# Fitting a nanobody to a phage head-tail connector protein

This site on the bacterial phage gp6-like head-tail connector protein posed a problem of mixed chemistry. Its helices and a short loop presented leucines, prolines and a tryptophan among polar side chains and backbone groups. A binder had to cover the nonpolar surface without depriving the polar groups of hydrogen-bond partners.

Target sequence: MQRIDLARAKLHLRVDGDEEDALIEGWIAAAYLAIEGKIFAKLYEDQAEIPEGAVGLVIDEAIHSAAQLIIGHLYANREAVAPGQAAGIPMGADWLLLPYINTAGGF

Starting nanobody: EVQLVESGGGLVQPGRSLTLSCAASGSISDFSTSGWYRQAPGKQRELVAAIHESITQYADSVKGRFTISRDNAKNSIYLQMNSLRPEDTALYYCARDDVLLSSEVYWGQGTQVTVSS

Predicted starting complex, target first:
């Protein structure tokens, strides 16, 4: 599946104006990085994009859903971001990533 | 405030079915994930099933036997439990995480499911 783009994120967040576009694009990128960090794999839009010998996963519906939740989380908590503070993945997003999470101490 | 109330637990024989219900006092948003957890005596709480919009996930131990679903009009989620086994005996909790309403997960009080021959 394709990554969530700005127009789709704004539609889901119900954002009408363009004043926050750069912030929302940053949150989209952060969401996918957070998922990759959680599952210890790079995300690709299709199988053909995975380099030979690389550890990668194709974005599916569950990863898409988790990304939406993380974007929403960052949107709702924008003022709580402080230097050195790691952005947590919402518990609901963890639930959707269950098949991809290494179970050794992961929960 | 969101309140979650589970129902539908009980004592059943192995191989039978139960449907658990969880009614919520607040509306479900696109940023809400709902789930069922269970905890058996002496064990850690484990996620059984989760649902966000139409996307579902299941613990391996229940795949093919349990089905999570939701009814937005009734603001409720369900767990259909088929082919019940003694190892499914646990206290079952409903949970909801809505990233736009609160930073906290809401939990129900739990409903007991006992599978005994």
């Amino acid at each position: 599946m394709q990554r969530i783009d700005l127009a789709r994120a704004k539609l889901h967040l119900r954002v009408d104006g363009d004043e926050e576009d750069a912030l929302i694009e940053g949150w989209i990128a952060a969401a996918y990085l957070a998922i990759e960090g959680k599952i210890f794999a790079k995300l690709y839009e299709d199988q053909a994009e995975i380099p030979e010998g690389a550890v990668g996963l194709v974005i599916d519906e569950a990863i898409h859903s988790a990304a939406q939740l993380i974007i929403g989380h960052l949107y709702a908590n924008r003022e709580a971001v402080a230097p050195g503070q790691a952005a947590g993945i919402p518990m609901g997003a963890d639930w959707l990533l269950l098949p991809y999470i290494n179970t050794a101490g992961g929960f | 405030e969101v309140q979650l109330v589970e129902s539908g637990g009980g004592l059943v024989q192995p191989g039978r079915s139960l449907t658990l219900s969880c009614a919520a006092s607040g509306s479900i948003s696109d940023f809400s994930t709902s789930g069922w957890y269970r905890q058996a005596p002496g064990k850690q709480r484990e996620l059984v099933a989760a649902i966000h919009e139409s996307i579902t996930q299941y613990a391996d131990s229940v795949k093919g036997r349990f089905t999570i679903s939701r009814d937005n009009a009734k603001n409720s989620i369900y767990l259909q439990m088929n082919s019940l086994r003694p190892e499914d005996t646990a206290l079952y909790y409903c949970a909801r995480d809505d990233v736009l309403l609160s930073s906290e997960v809401y939990w129900g009080q739990g409903t007991q499911v006992t599978v005994s021959s």

All structures and binding effects described here, however plausible, were computed and not measured. Residues are numbered sequentially along each chain, not by an antibody scheme.

In the starting model, binder residues T33, Y37, L47, A50, A95 and V105 surrounded target W95. CDR2 reached from target E61 to P99, while CDR3 lay over target G72 and the P90–G92 loop. Each candidate was built on and compared with the current lead, initially this starting design.

## F31I/T33F/H52T/L100Y

F31I/T33F/H52T/L100Y was predicted to destabilize the complex greatly. Binder F31 had rested against target H12, L13 and G72, T33 against G92 and W95, and L100 against G72, while H52 had hydrogen-bonded to target S65. The candidate could not be placed reliably. Crowding by F33 and loss of the histidine's reach were both plausible, but inseparable.

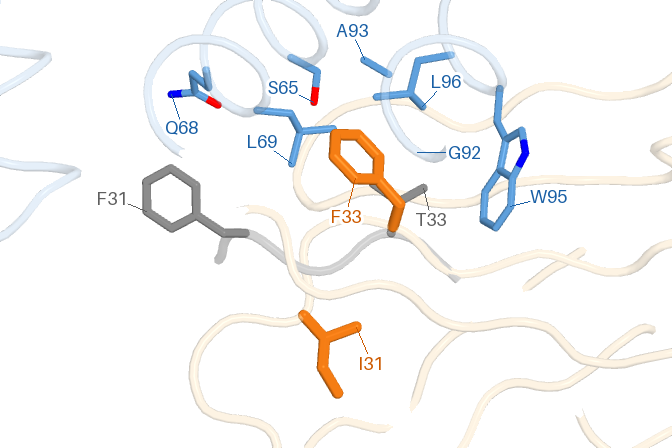
T33F and F31I laid onto the earlier pose near target L69, G92 and W95, with old side chains gray, new ones orange and target residues blue. These views use one predicted model apiece and draw its polar contacts as dashes; the discussion ignores those that don't recur across predictions.

## F31W/I55Y

Predicted affinity fell with F31W/I55Y. Both swaps enlarged a contacting side chain: binder F31 had met target H12, L13 and G72, and I55 had met target E61 and A62. No dependable pose emerged to show which larger ring was unwelcome.

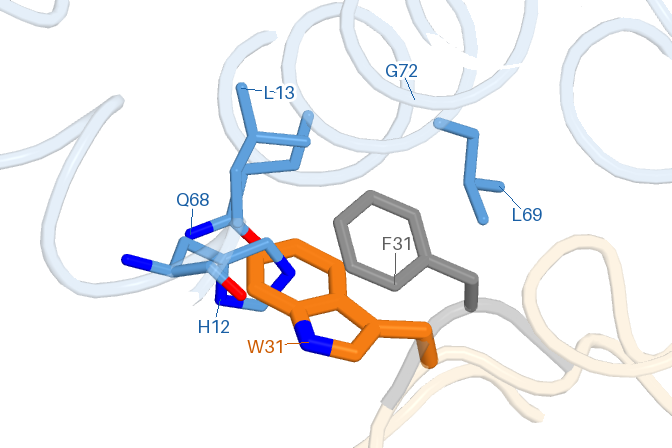
F31W laid onto the earlier pose beside target H12, L13 and G72.

## D97G

D97G alone gave a far poorer predicted binder. The binder's aspartate had hydrogen-bonded to the backbone of target M91 and G92. Glycine left nothing in its place and may also have loosened CDR3, although the new arrangement was uncertain.

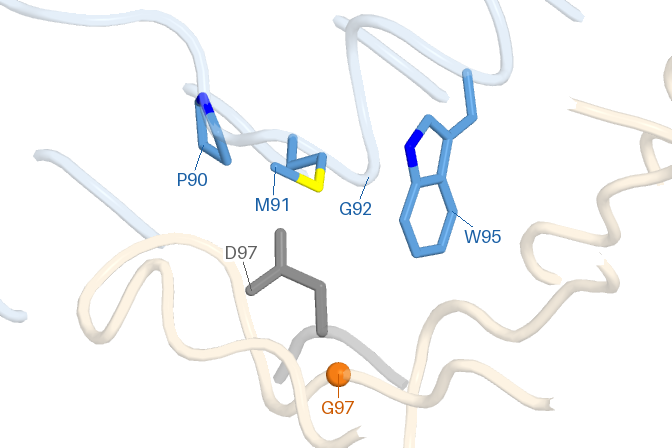
D97G laid onto the earlier pose near target M91, G92 and W95.

## V99E

With V99E, computed binding went down. Binder V99 had fitted among target G72, H73 and P90. The model settled on no clear geometry, but a carboxylate would probably pay to shed its water in a spot that had accommodated a compact hydrocarbon.

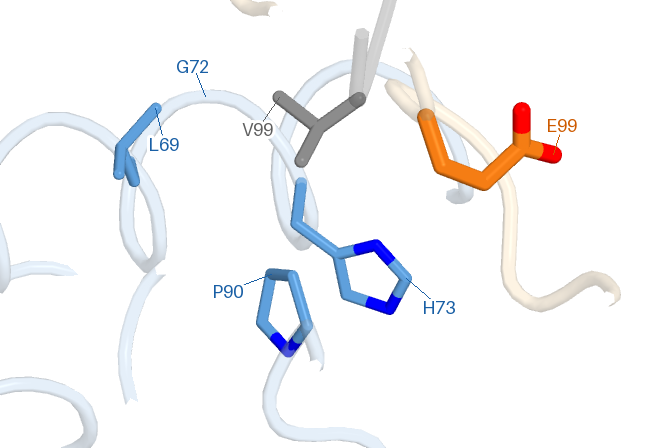
V99E with target L69, G72, H73 and P90.

## T33V/H52F/Q57R/D97E

T33V/H52F/Q57R/D97E was a poorer predicted binder. Besides altering binder T33 next to target W95, it replaced side chains that had made hydrogen bonds: H52 to target S65, Q57 to the target L96 backbone, and D97 to the target loop. Without a trustworthy pose, no single swap could be blamed.

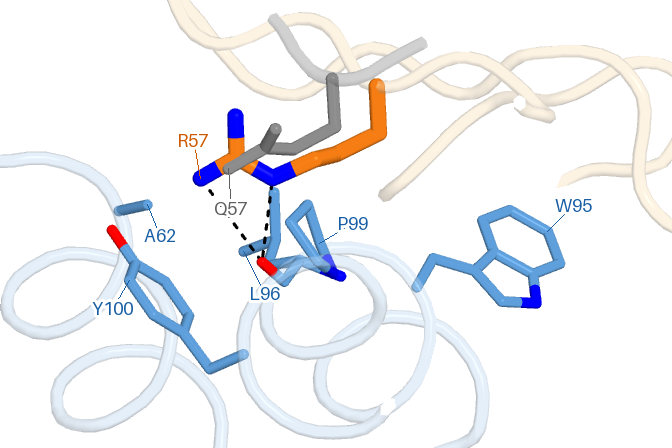
Q57R with target A62, L96 and P99.

## D97A

Predicted affinity rose sharply with D97A, and this candidate became the current lead. Alanine gave up the hydrogen bonds to target M91 and G92 and settled against target W95. Binder T33 gained a hydrogen bond to the target G92 backbone, and binder L47 and V99 reached target L98 and L69, respectively. Binder F31 lost contact with target L13, and H52 lost its bond to target S65.

Burying the aspartate's charge had probably cost more than its hydrogen bonds repaid. Yet glycine had removed that charge too, so alanine's methyl group apparently mattered, whether by filling space or by restraining the backbone.

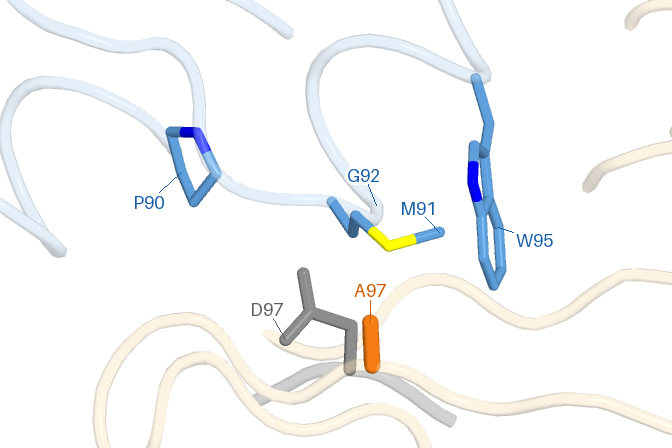
D97A with target M91, G92 and W95.

## T33Y/Q57V

Computed binding went down steeply with T33Y/Q57V. Binder T33 and Q57 had hydrogen-bonded to the target backbone at G92 and L96, respectively. Valine's side chain could form no such bond, and tyrosine was probably too large beside target W95, though no firm pose confirmed either reading.

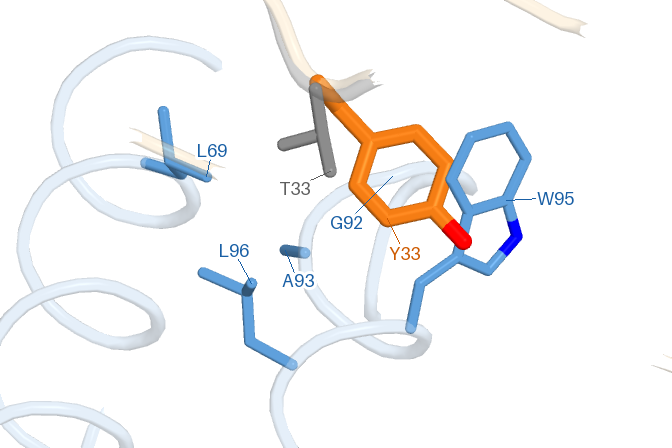
T33Y laid onto the earlier pose near target G92, W95 and L96.

## F31W/S34M/I55V/S102G

F31W/S34M/I55V/S102G was predicted to stabilize the complex, and these swaps joined D97A in the current lead. Binder W31 kept contact with target L69 and G72, left H12, and spread onto L13 and Q68. Binder V55 still met target E61 and A62, M34 only grazed target W95, and G102 had no lasting contact. The hydrogen bond from binder H52 to target S65 returned.

The broader indole offered a plausible explanation, but its effect was not isolated, and the same swap had lowered predicted affinity when paired with I55Y.

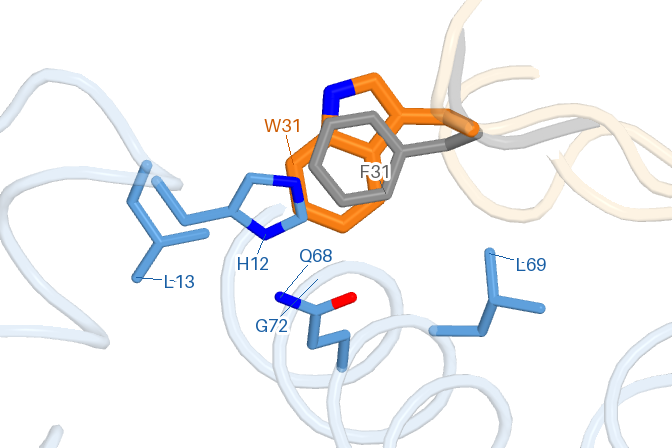
F31W with target H12, L13, Q68, L69 and G72.

## G35W/Q57Y

G35W/Q57Y made a much poorer predicted binder, with no well-defined placement. Binder G35 had lain just within reach of target W95, where a second indole might find no room. Tyrosine also replaced binder Q57, whose flexible amide had reached the target L96 backbone while its chain lay beside target A62 and P99.

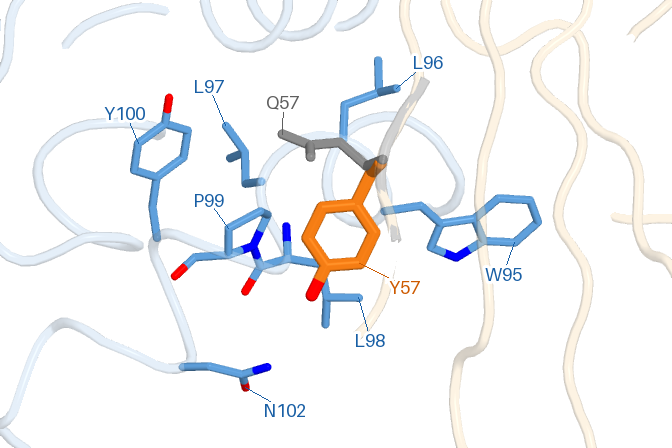
Q57Y laid onto the earlier pose near target W95, L96 and P99.

## W31F/V55I/A97E/S103T

Predicted affinity fell heavily with W31F/V55I/A97E/S103T. The first two swaps restored starting residues, and binder S103 had only brushed target M91. Suspicion therefore rested on A97E, which put a long, charged side chain where alanine had met target M91 and W95. The pose was too uncertain to check this.

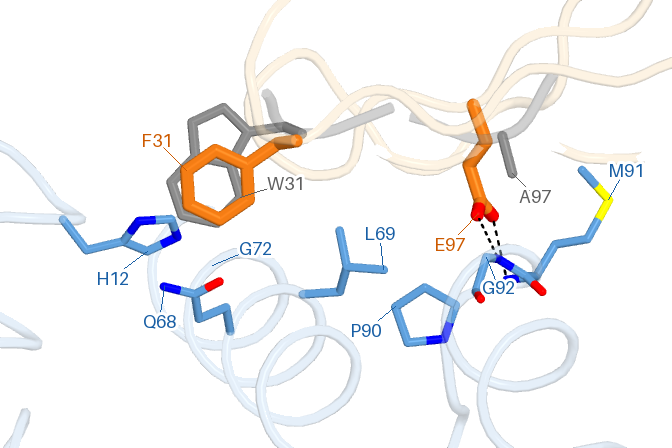
W31F and A97E with target Q68, L69, M91 and G92.

## W31H/H52V

W31H/H52V was predicted to destabilize the complex severely. Histidine offered less nonpolar surface than binder W31 had laid over target L13 and L69. Valine could not reproduce the hydrogen bond from binder H52 to target S65. Either loss might have mattered, and the binding mode was unresolved.

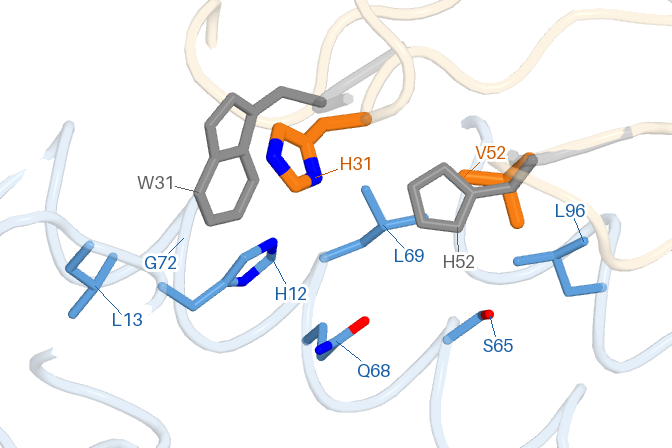
H52V and W31H laid onto the earlier pose near target L13, S65 and L69.

## V55F

V55F by itself sent computed binding far down. Valine and isoleucine at this binder position had both fitted against target E61 and A62. No reliable pose was found, but the result suggested that this stretch of helix suited a branched aliphatic group better than a rigid ring, consistent with the earlier candidate containing I55Y.

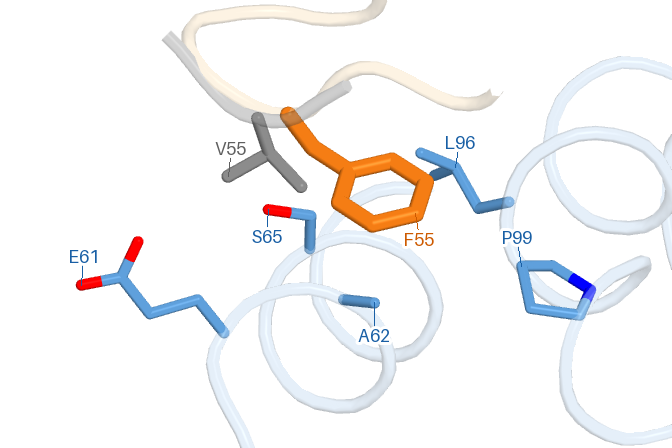
V55F with target E61, A62 and S65.

## D30S/W31F/V55I/A97D

D30S/W31F/V55I/A97D was a far poorer predicted binder and could not be positioned with confidence. Binder D30 had scarcely reached target L69, and the other swaps were reversions. Returning aspartate to the space beside target M91 and W95 probably restored its burial penalty, while the smaller ring at binder position 31 may have added to the loss.

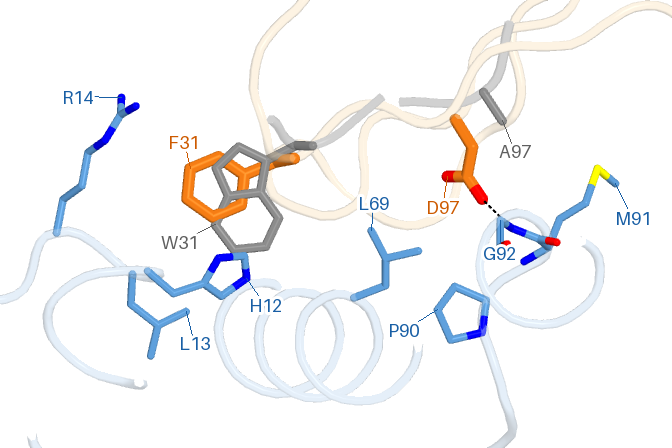
W31F and A97D with target L13, L69, M91 and G92.

## T33V/S103D

Computed binding went up with T33V/S103D, and both swaps were carried into the current lead. Binder V33 surrendered threonine's hydrogen bond but stayed against target G92 and W95, exchanging contact with target L96 for L69. Where serine had made only glancing contact, binder D103 met target P90 and hydrogen-bonded to the M91 backbone. The backbone of binder G102 gained a hydrogen bond to target H73, while binder V99 ceased to pack against that histidine.

Valine plausibly suited the nonpolar surroundings without adding bulk, and a carboxylate at the rim could perhaps engage the loop while staying partly hydrated. Neither swap was tested alone.

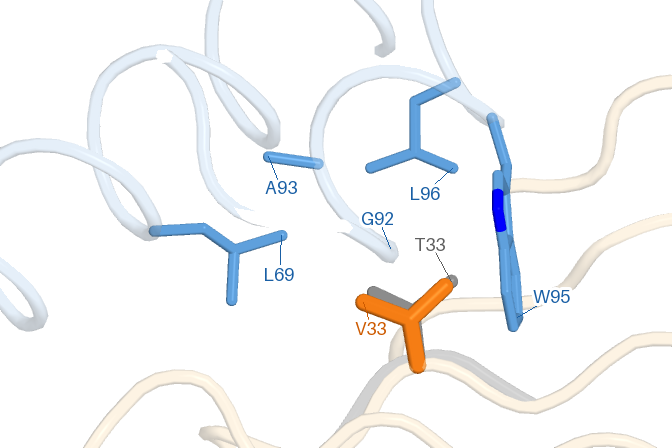
T33V with target L69, G92, W95 and L96.

## G102D

G102D left predicted affinity essentially unchanged and was not carried forward. The binder's backbone hydrogen bond from this position to target H73 disappeared, as did the contact between binder D103 and target P90. These peripheral interactions apparently contributed little, or were offset in ways the contacts did not reveal.

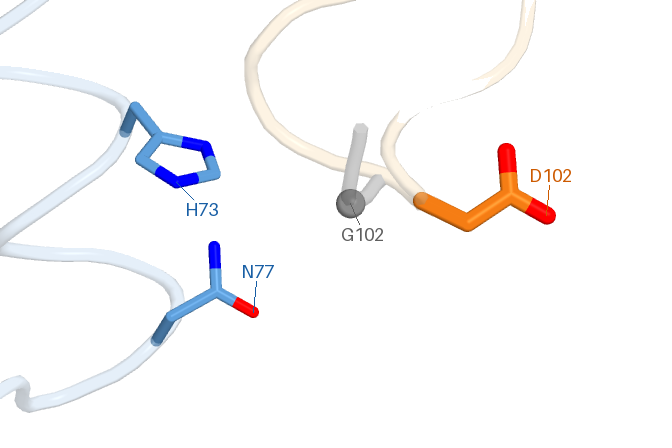
G102D with target H73 and N77.

## W31Y/V33L/R96H/V99L

Predicted affinity fell markedly with W31Y/V33L/R96H/V99L. Binder Y31 retained target L69 and G72 but lost L13 and Q68. Binder L33 traded target L69 for L96, L99 added target A93, and H96, like the arginine before it, only skimmed target W95. Binder L100 also lost target A76, and G102 its bond to target H73. Reduced coverage by the ring and poorer fit of the longer leucines were both possible causes.

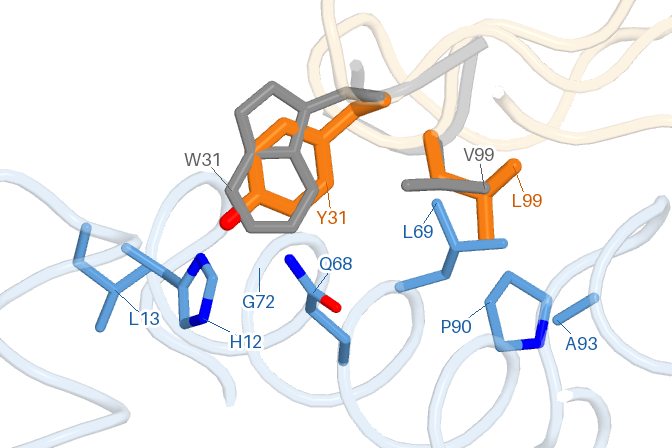
V99L and W31Y with target L13, Q68, L69, P90 and A93.

## V33F/A50Y/Q57I/A97E

V33F/A50Y/Q57I/A97E was predicted to destabilize the complex strongly. Binder V33, A50 and A97 had all lined the space holding target W95, and their larger replacements probably obstructed it. Isoleucine also lacked the amide with which binder Q57 had bonded to target L96. No convincing pose remained to separate these effects.

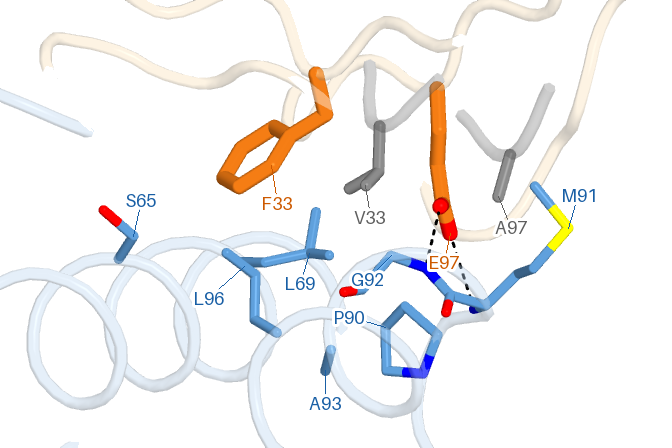
V33F and A97E with target L69, M91, G92 and L96.

## D30G/W31F/L100G/G102S

D30G/W31F/L100G/G102S gave a poorer predicted binder with a thinner interface. Binder position 30 stayed marginal, F31 only grazed target L69 and G72, and G100 lacked leucine's close fit to target G72 and A76. Binder V99 gained contact with target G92, but neither its backbone nor that of S102 bonded to target H73. Binder D103 also let go of target P90 and M91. The losses were too widespread to assign to one swap.

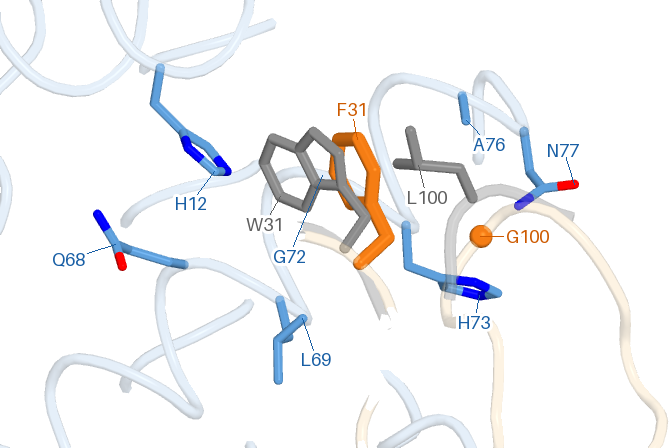
W31F and L100G with target L69, G72, H73 and A76.

## V33R

With V33R alone, computed binding went down sharply. Binder V33 had occupied a largely nonpolar niche among target L69, G92 and W95. Arginine was probably too long for it and too costly to dehydrate, although the candidate's geometry remained uncertain.

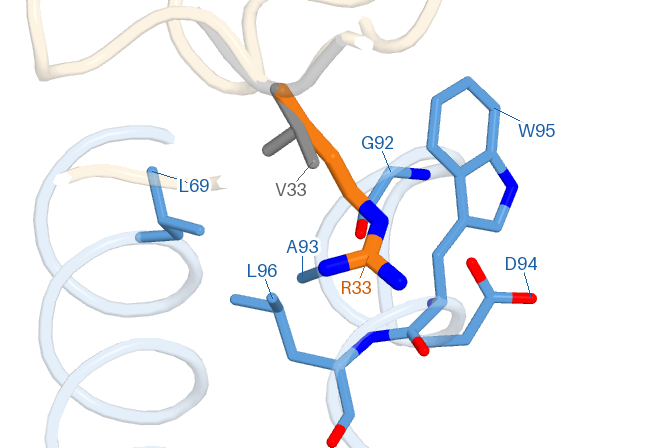
V33R laid onto the earlier pose near target L69, G92 and W95.

## The final design: F31W/T33V/S34M/I55V/D97A/S102G/S103D

The best design was the lead established by T33V/S103D, which also carried D97A and F31W/S34M/I55V/S102G. It was a far better predicted binder than the start, with a confidently modelled interface.

Final sequence: EVQLVESGGGLVQPGRSLTLSCAASGSISDWSVMGWYRQAPGKQRELVAAIHESVTQYADSVKGRFTISRDNAKNSIYLQMNSLRPEDTALYYCARADVLLGDEVYWGQGTQVTVSS

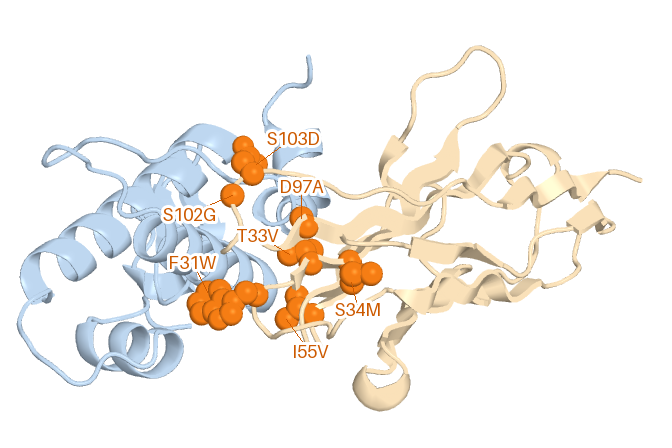
The whole final complex, with the target pale blue, the binder pale orange and side chains that differ from the start as orange spheres.

## What this target wanted from a binder

The predictions favored a close-fitting enclosure for target W95, formed by binder V33, Y37, L47, A50, A95, A97 and V105, with Y37 supplying a hydrogen bond. The clearest preference was for alanine at binder position 97 over both aspartate and glycine.

Along the helices, they favored a broad aromatic at binder position 31, compact aliphatic groups at 55 and 99, and leucine at 100. Binder H52 supplied a polar partner for target S65, while Q57 and D103 bonded to the target backbone at L96 and M91. Apart from positions 55 and 99, these preferences rested on combined swaps and were less certain.

The predictions argued against charge at binder positions 33, 97 and 99, an aromatic ring at 55 and, more tentatively, added bulk around target W95. Aspartate was tolerated at peripheral binder positions 102 and 103, which suggested keeping charge at the rim and the core snug and largely nonpolar.